Designing a minibinder against phosphinothricin acetyltransferase

A methionine near the end of a helix was the most distinctive residue of this site on phosphinothricin acetyltransferase from Acetanaerobacterium elongatum. Its flexible, oily side chain gave an 88-residue minibinder something to gather around. The structures here were computed, not measured, so every effect on binding is a prediction.

Target sequence: MRNDNKAPSQSAKHLLMKAVTIMNIREVGIADIPELTRIYNEGVEDRIATYLTQPQTESTRLAWFLMLPARCKVLAAFDETGRMAGWASLNPVKHSAAPHVFDHISNISVYVARESRGKGIGLALLHALDKTARAQGFTRLELDVFDFNTAAIRLYEKAGFTVAGTYHNRAVYEGKPSNVVFMEKSL

Starting binder sequence: MKMTDERIEEGAEAIAKIFEGDTEFALEFLKYLEGLSDSEEARAELFSKAAKKLEEKGLDTEPVEEVYENFKNPEVVKAAAEAAKRLV

The predicted pose of the binder on its target:
């Protein structure tokens, strides 16, 4: 029932979220590390991973997963065949010298398999990550992305992130200093 | 397989290095998973020693405690050990 007098954009947004929730989104377990690693490395190869230029091993991804704090959940979306279509993670933001000043913040990562891109998977993962982050007590999400990754920036804007700033020449990528855009969202 | 005192100390050092910023030691830590899956006492001692090493350097120990929550479940550790063996 219901439909207020507002533009149908809110209704379209709701329908888009329903279409994406047909995809099964759940927490990643250890058995998922091989597919998670494959998708991570597709991002590295396609130059959409923020800093890495070399693929990582399943051992490296397993070790990373095991060392995540319990509140830093990792979610994955699965298609109708049961194959992983993408994944997203909450990552800690800490400094050893100032250990608690960032406890309310998670830095996030999102990866979508090549064959699943352009199908709303990234947005669905970001919406699921919002709910999970709130449940874990985070009040703020942050991310960093190369300025040339305009598709990712548009995705994050659709998910409610805004640009906080740009660090010029912050990262050397393939021998060239590159700009890093920082984006933020209050939960 | 039983964790010797020396292996517990080595594993605790690897964890401490991770939280000091040397994240490559996460791979080193994988070597200890099989020994940890059999003993709740070894898991508790290893993470306690890691926290102590950070405390001695004036660093926050909470990150180690947050990760240790994952390792209180022996089924999680057993699954991780099995996965690590396949990756050799």
């Amino acid at each position: 029932m219901r439909n207020d007098n507002k533009a149908p954009s809110q209704s379209a947004k709701h329908l888009l979220m329903k279409a994406v929730t047909i995809m099964n989104i759940r927490e990643v377990g250890i058995a998922d590390i091989p597919e998670l690693t494959r998708i991570y490395n597709e991002g590295v190869e396609d130059r959409i991973a923020t800093y890495l230029t070399q693929p990582q091993t399943e051992s490296t991804r397993l070790a990373w997963f095991l060392m995540l704090p319990a509140r830093c959940k990792v979610l994955a979306a699965f298609d109708e065949t049961g194959r992983m279509a993408g994944w997203a993670s909450l990552n800690p933001v800490k400094h050893s010298a100032a250990p608690h000043v960032f406890d309310h913040i998670s830095n996030i990562s999102v990866y979508v398999a090549r064959e699943s891109r352009g199908k709303g998977i990234g947005l669905a993962l970001l919406h699921a990550l919002d709910k999970t982050a709130r449940a874990q007590g985070f009040t703020r999400l942050e991310l960093d992305v190369f300025d040339f990754n305009t598709a990712a920036i548009r995705l994050y804007e659709k998910a409610g992130f805004t640009v906080a700033g740009t660090y010029h020449n912050r990262a050397v990528y393939e021998g060239k200093p590159s700009n890093v855009v920082f984006m933020e969202k209050s939960l | 397989m039983k964790m010797t005192d020396e292996r517990i100390e080595e594993g605790a050092e690897a964890i401490a290095k991770i939280f000091e910023g040397d994240t490559e030691f996460a791979l080193e830590f994988l070597k200890y998973l099989e020994g940890l899956s059999d003993s709740e006492e070894a898991r508790a001692e290893l993470f306690s020693k890691a926290a102590k090493k950070l405390e001695e350097k004036g660093l926050d120990t909470e990150p180690v405690e947050e990760v240790y929550e994952n390792f209180k479940n022996p089924e999680v550790v057993k699954a991780a050990a099995e996965a690590a063996k396949r990756l050799v």

That methionine, target M67, touched binder residues I18, F29, V67 and F71. Binder helix 2 lay along target S59, L62 and A63, while helix 4 and the loop before it reached target P69, A70, P99 and H100. Near the binder's tail, L87 rested on target E58, S59 and L62. Each round altered the baseline, meaning the best design up to that point.

Round 1. The change D60Y, in the loop before binder helix 4, was predicted to stabilize the complex. Aspartate had touched only target P99, whereas tyrosine reached both P99 and H100. An aromatic ring plausibly suited these two cyclic side chains better than a small carboxylate did. Nearby, binder E62 was no longer close to the like charge of target D103, and binder P63 moved from target K94 to P99. Binder A79 also picked up target I30. Y60 entered the baseline.

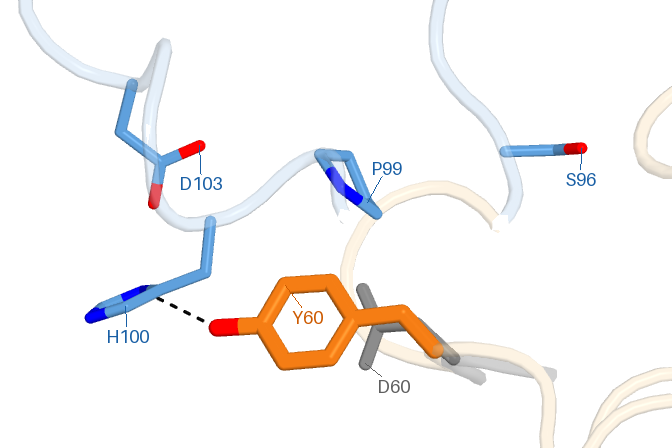
D60Y beside target S96, P99, H100 and D103, with the old side chain in gray, the new one in orange and target residues in blue. These views use one predicted model apiece and draw its polar contacts as dashes; the text follows the consensus of the predictions, so the two can differ.

Round 2. L27K, Y60D and A83L together scored far below the baseline. The binder could no longer be placed reliably, so there were no new contacts to read. Y60D removed the ring from target P99 and H100, L27K put a charge where leucine had met target S59, and A83L added bulk where alanine had only grazed target I30 and L62. The starting design had held its place with D60, so that reversal alone seemed an incomplete explanation.

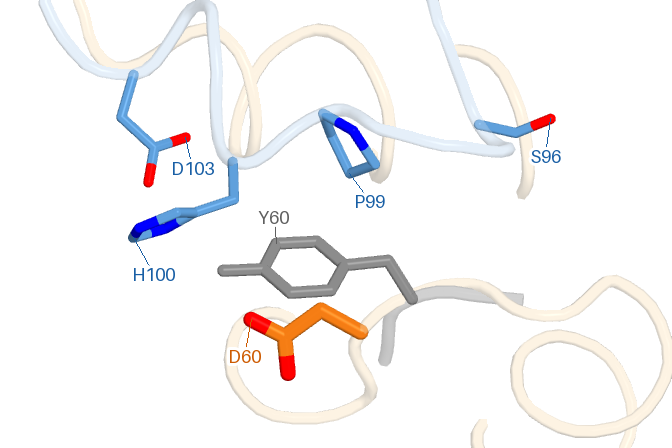
Y60D with target S96, P99, H100 and D103.

Round 3. L87M, in the binder's tail, was strongly disfavored by the calculation. Leucine had rested against target E58, S59 and L62, and with methionine no dependable binding position emerged. Exchanging a branched hydrophobic side chain for a more flexible one is usually mild, and the old contacts did not explain so large a loss.

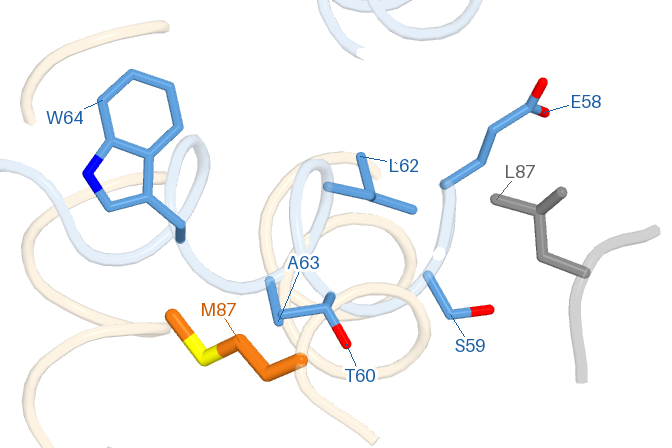
L87M among target E58, S59, L62 and A63.

Round 4. With L27I, E69R and L87A, the modelled interaction got much weaker, and the arrangement of the two proteins became uncertain. Alanine offered little to cover target L62 in place of L87. Isoleucine moved a branch closer to the helix 2 backbone beside target S59, and arginine reversed the charge of a helix 4 residue touching target A70. Any of the three could have contributed.

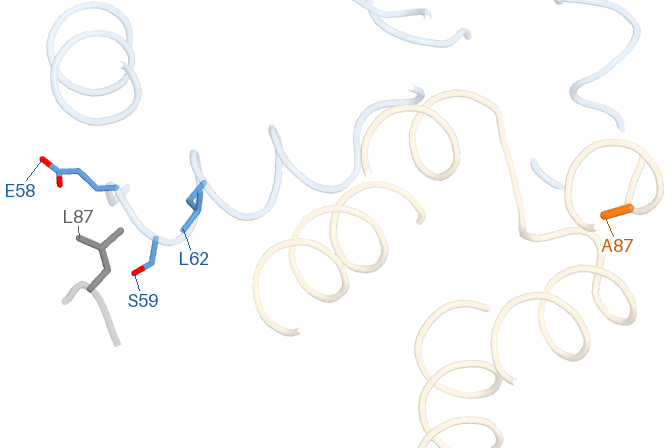
L87A next to target E58, S59 and L62.

Round 5. The combination of L27F, A79K and A84K was predicted to bind far worse. No trustworthy model of the complex resulted. In binder helix 5, A79 had touched target I30 and A84 had just brushed target L62, so both lysines brought long, charged side chains toward hydrophobic residues. Phenylalanine may also have been too large beside target S59, though the effects could not be separated.

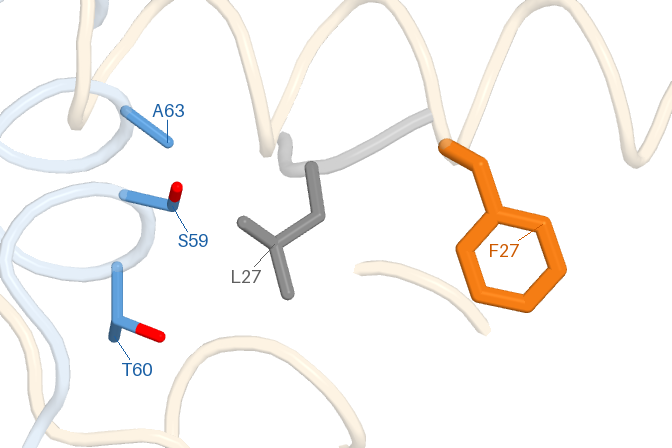
L27F facing target S59, T60 and A63.

Round 6. P63E, early in binder helix 4, was predicted to destabilize the complex severely. The proline had lain against target P99, and the glutamate variant found no convincing fit. A charged group was probably a poor substitute for that nonpolar ring, and losing proline's rigidity may also have loosened the start of the helix.

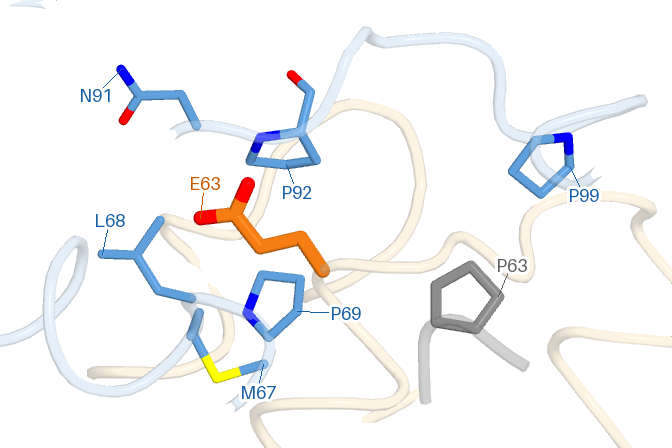
P63E near target M67, L68, P69 and P99.

Round 7. A79G, in binder helix 5, scored well below the baseline and left the binder's position in doubt. Alanine's methyl group had touched target I30. Glycine has no side chain to offer and also tends to weaken helices, so the cost could have come from the lost contact, a less stable helix or both.

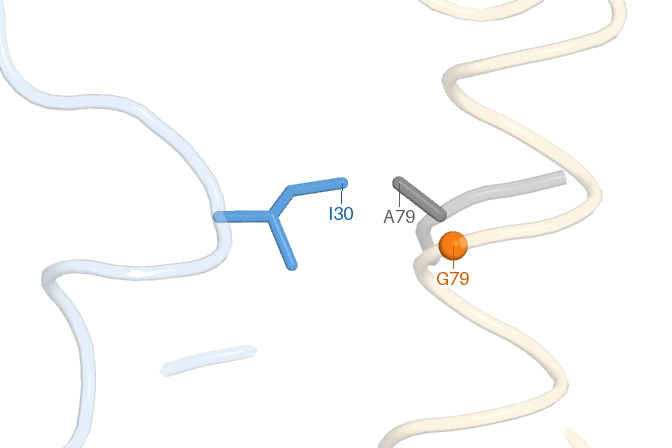
A79G opposite target I30.

Round 8. The calculation heavily disfavored E66K in binder helix 4, giving no reliable placement. Glutamate had leaned on target P69 while its backbone hydrogen-bonded to the backbone of target A70. Lysine could in principle make that same bond, which pointed to the side chain as the problem. Its positive charge may have been unwelcome near target R71, although no contact with that arginine had been seen.

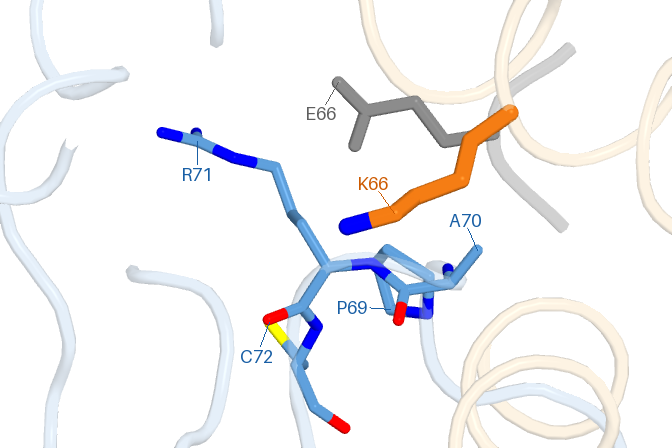
E66K alongside target P69, A70, R71 and C72.

Round 9. Y60H, L87M and V88K together were predicted to bind better. H60 kept a ring on target P99 and traded the H100 contact for a hydrogen bond to the backbone of target A97, while binder P63 left P99. M87 retained target E58 and L62, reached I33 and P34, and hydrogen-bonded through its backbone to S59. V88 had made no lasting contact, but K88 formed backbone-to-backbone hydrogen bonds with target E58 and S59. Since L87M alone had fared badly, methionine apparently needed one or both companions, perhaps to settle the tail against the target. All three joined the baseline.

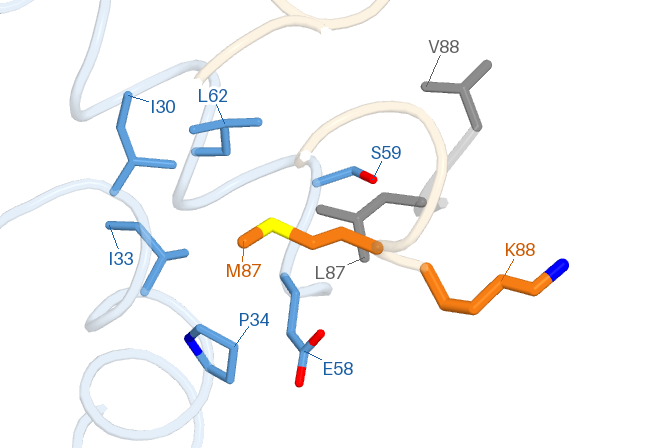
L87M and V88K with target I30, I33, P34, E58, S59 and L62.

Round 10. I18Y, L30Y and E69R made the modelled interaction much weaker. In binder helix 1, Y18 still touched target M67. In helix 2, however, Y30 kept only target S59, giving up leucine's contacts with L62 and A63, and R69 lost target A70. Binder A26 and F29 came away from target A63 and M67, and binder L27 slid from target S59 to T60. New contacts from binder I15 to target M67 and binder L33 to target L66 did not compensate. The pattern suggested that added bulk had displaced helix 2, without isolating a single cause.

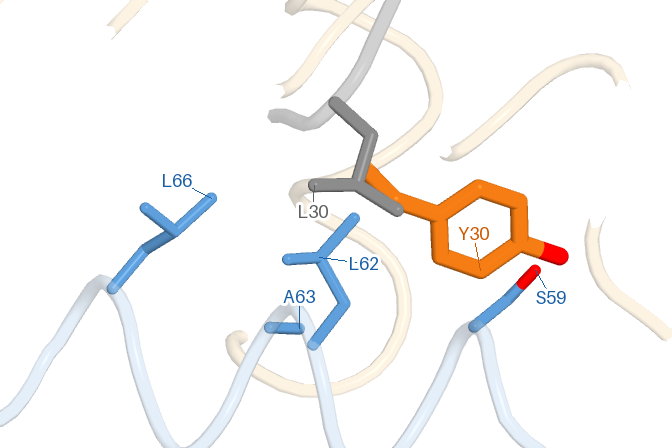
L30Y against target S59, L62, A63 and L66.

Round 11. A variant carrying E34F, V77L and K88V scored far below the baseline, with no credible docked structure. Neither E34, in a binder loop, nor V77, in helix 5, had made steady contact with the target. K88V removed the residue whose backbone bonded to target E58 and S59, and restored the M87 and V88 pairing of round 3. That fitted the idea that methionine depended on its lysine neighbour, though the other two changes could have disturbed the fold.

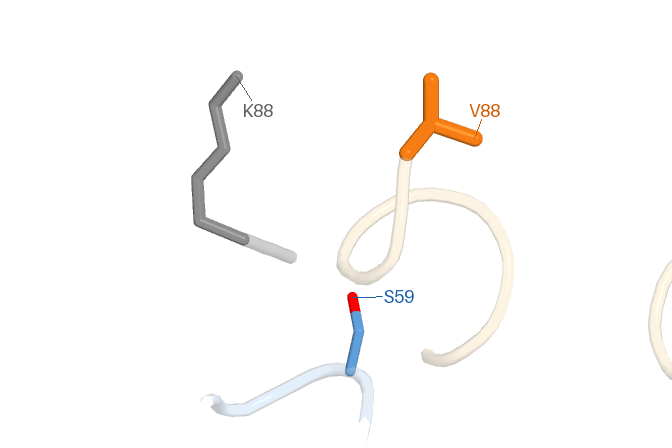
K88V beside target S59.

Round 12. E66Y, F71M and A83L were predicted to destabilize the complex greatly, and the new interface could not be resolved. F71M took an aromatic ring off target L66 and M67, while A83L again enlarged a residue at the edge of target I30 and L62. E66Y removed a negative charge that by then lay near target D103, but it also put a bulky ring by target P69 and A70. Any relief from repulsion was apparently outweighed.

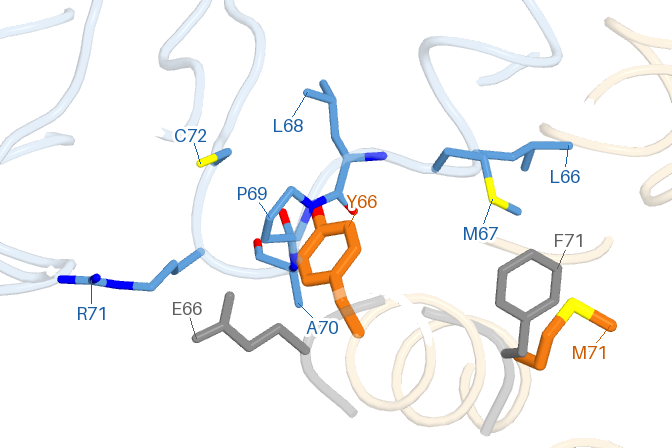
E66Y and F71M with target L66, M67, P69 and A70.

Round 13. E66Q, A80M and A83K were also strongly disfavored by the calculation, which could not settle on a binding position. Glutamine preserved roughly the shape of glutamate at target P69, without its charge. In binder helix 5, methionine replaced a small alanine lying on target L66, and lysine brought charge toward target I30 and L62. Crowding along that helix was plausible, but E66Q could not be cleared.

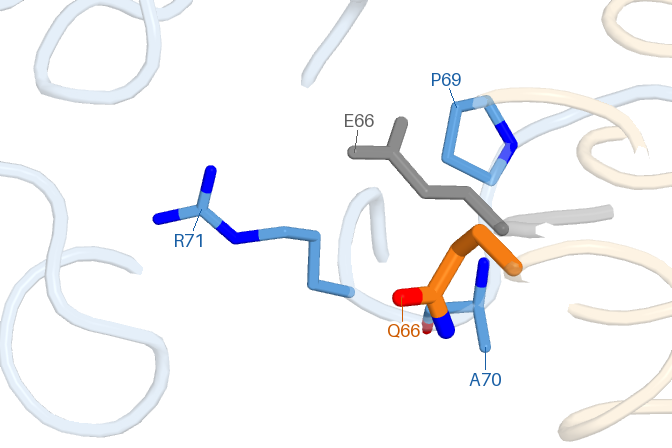
E66Q near target P69, A70 and R71.

Round 14. After L33P, H60N and E62Q, the binder was predicted to bind much worse and had no well-defined place on the target. Binder L33 had only skimmed target L66, but proline can distort a helix, here helix 2. H60N removed the ring that lay on target P99 and bonded to the A97 backbone. E62Q neutralized the helix 4 glutamate that hydrogen-bonded to target H100. Damage to the fold and to the interface could not be told apart.

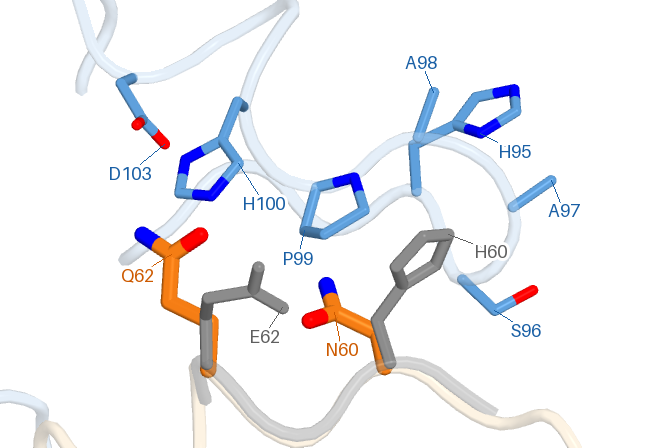
H60N and E62Q along target A97, P99, H100 and D103.

Round 15. L27V, in binder helix 2, scored about level with the baseline. Valine kept leucine's contact with target S59 and added T60, while binder E69 lost touch with target A70. The position evidently tolerated a smaller hydrophobic side chain, but the extra contact brought no clear gain, and the baseline kept leucine.

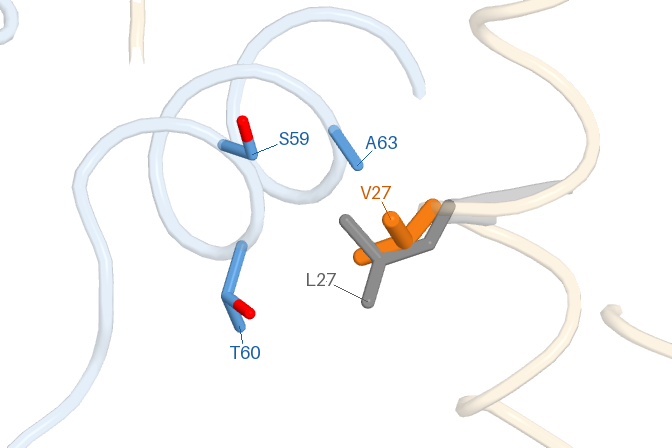
L27V next to target S59, T60 and A63.

Round 16. L27V combined with S37A and E41K was favored by the calculation. V27 again touched target S59 and T60, and binder E69 again left target A70. Position 37, in a binder loop, and position 41, in helix 3, made no steady target contact before or after. Because L27V alone had been neutral, the gain presumably involved one or both of these changes, perhaps through the binder's fold or overall charge. The contacts did not explain it. All three were kept.

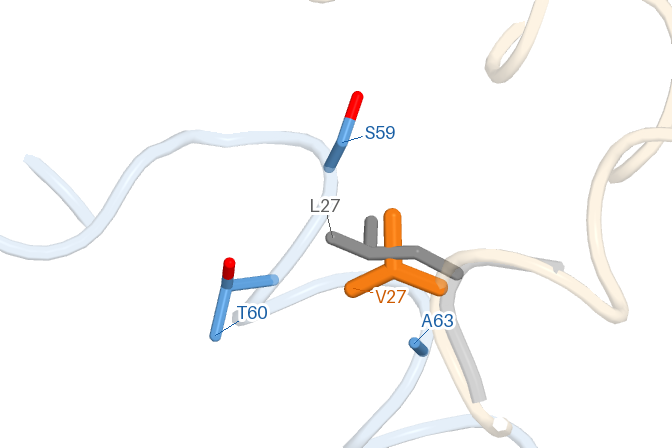
L27V with target S59, T60 and A63.

The round 16 design was the best overall and scored far above the start, with a confidently modelled interface. It differed from the starting binder by L27V, S37A, E41K, D60H, L87M and V88K.

Final binder sequence: MKMTDERIEEGAEAIAKIFEGDTEFAVEFLKYLEGLADSEKARAELFSKAAKKLEEKGLHTEPVEEVYENFKNPEVVKAAAEAAKRMK

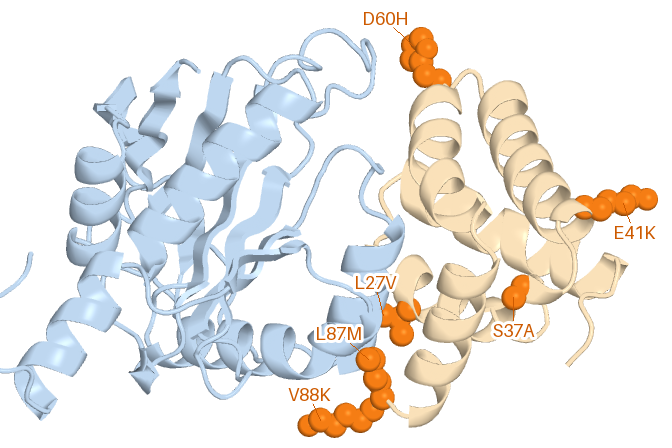
The final complex, with the target in pale blue, the binder in pale orange and side chains that differ from the start as orange spheres.

The predictions favored a hydrophobic cradle for target M67, built from binder I18, F19, F29, V67 and F71. Along the rest of that target helix, they favored compact nonpolar side chains: A26 on target A63, valine or leucine at binder position 27 on S59, L30 across S59, L62 and A63, and A80 on L66. Binder N70 added hydrogen bonds to the backbone of target L66 and L68.

At one edge, the calculation preferred a ring at binder position 60, tyrosine or histidine, against target P99, with binder E62 on target H100 and binder E66 on target P69. At the other, it favored M87 over target I33, P34, E58 and L62 when accompanied by H60 and K88, with the tail's backbone bonded to target S59.

The clearest things to avoid in the predictions were P63E, A79G, E66K and L87M on its own. Larger or charged replacements for the helix 5 alanines, and aromatic rings at binder positions 27 and 30, were disfavored too, though only ever alongside other changes.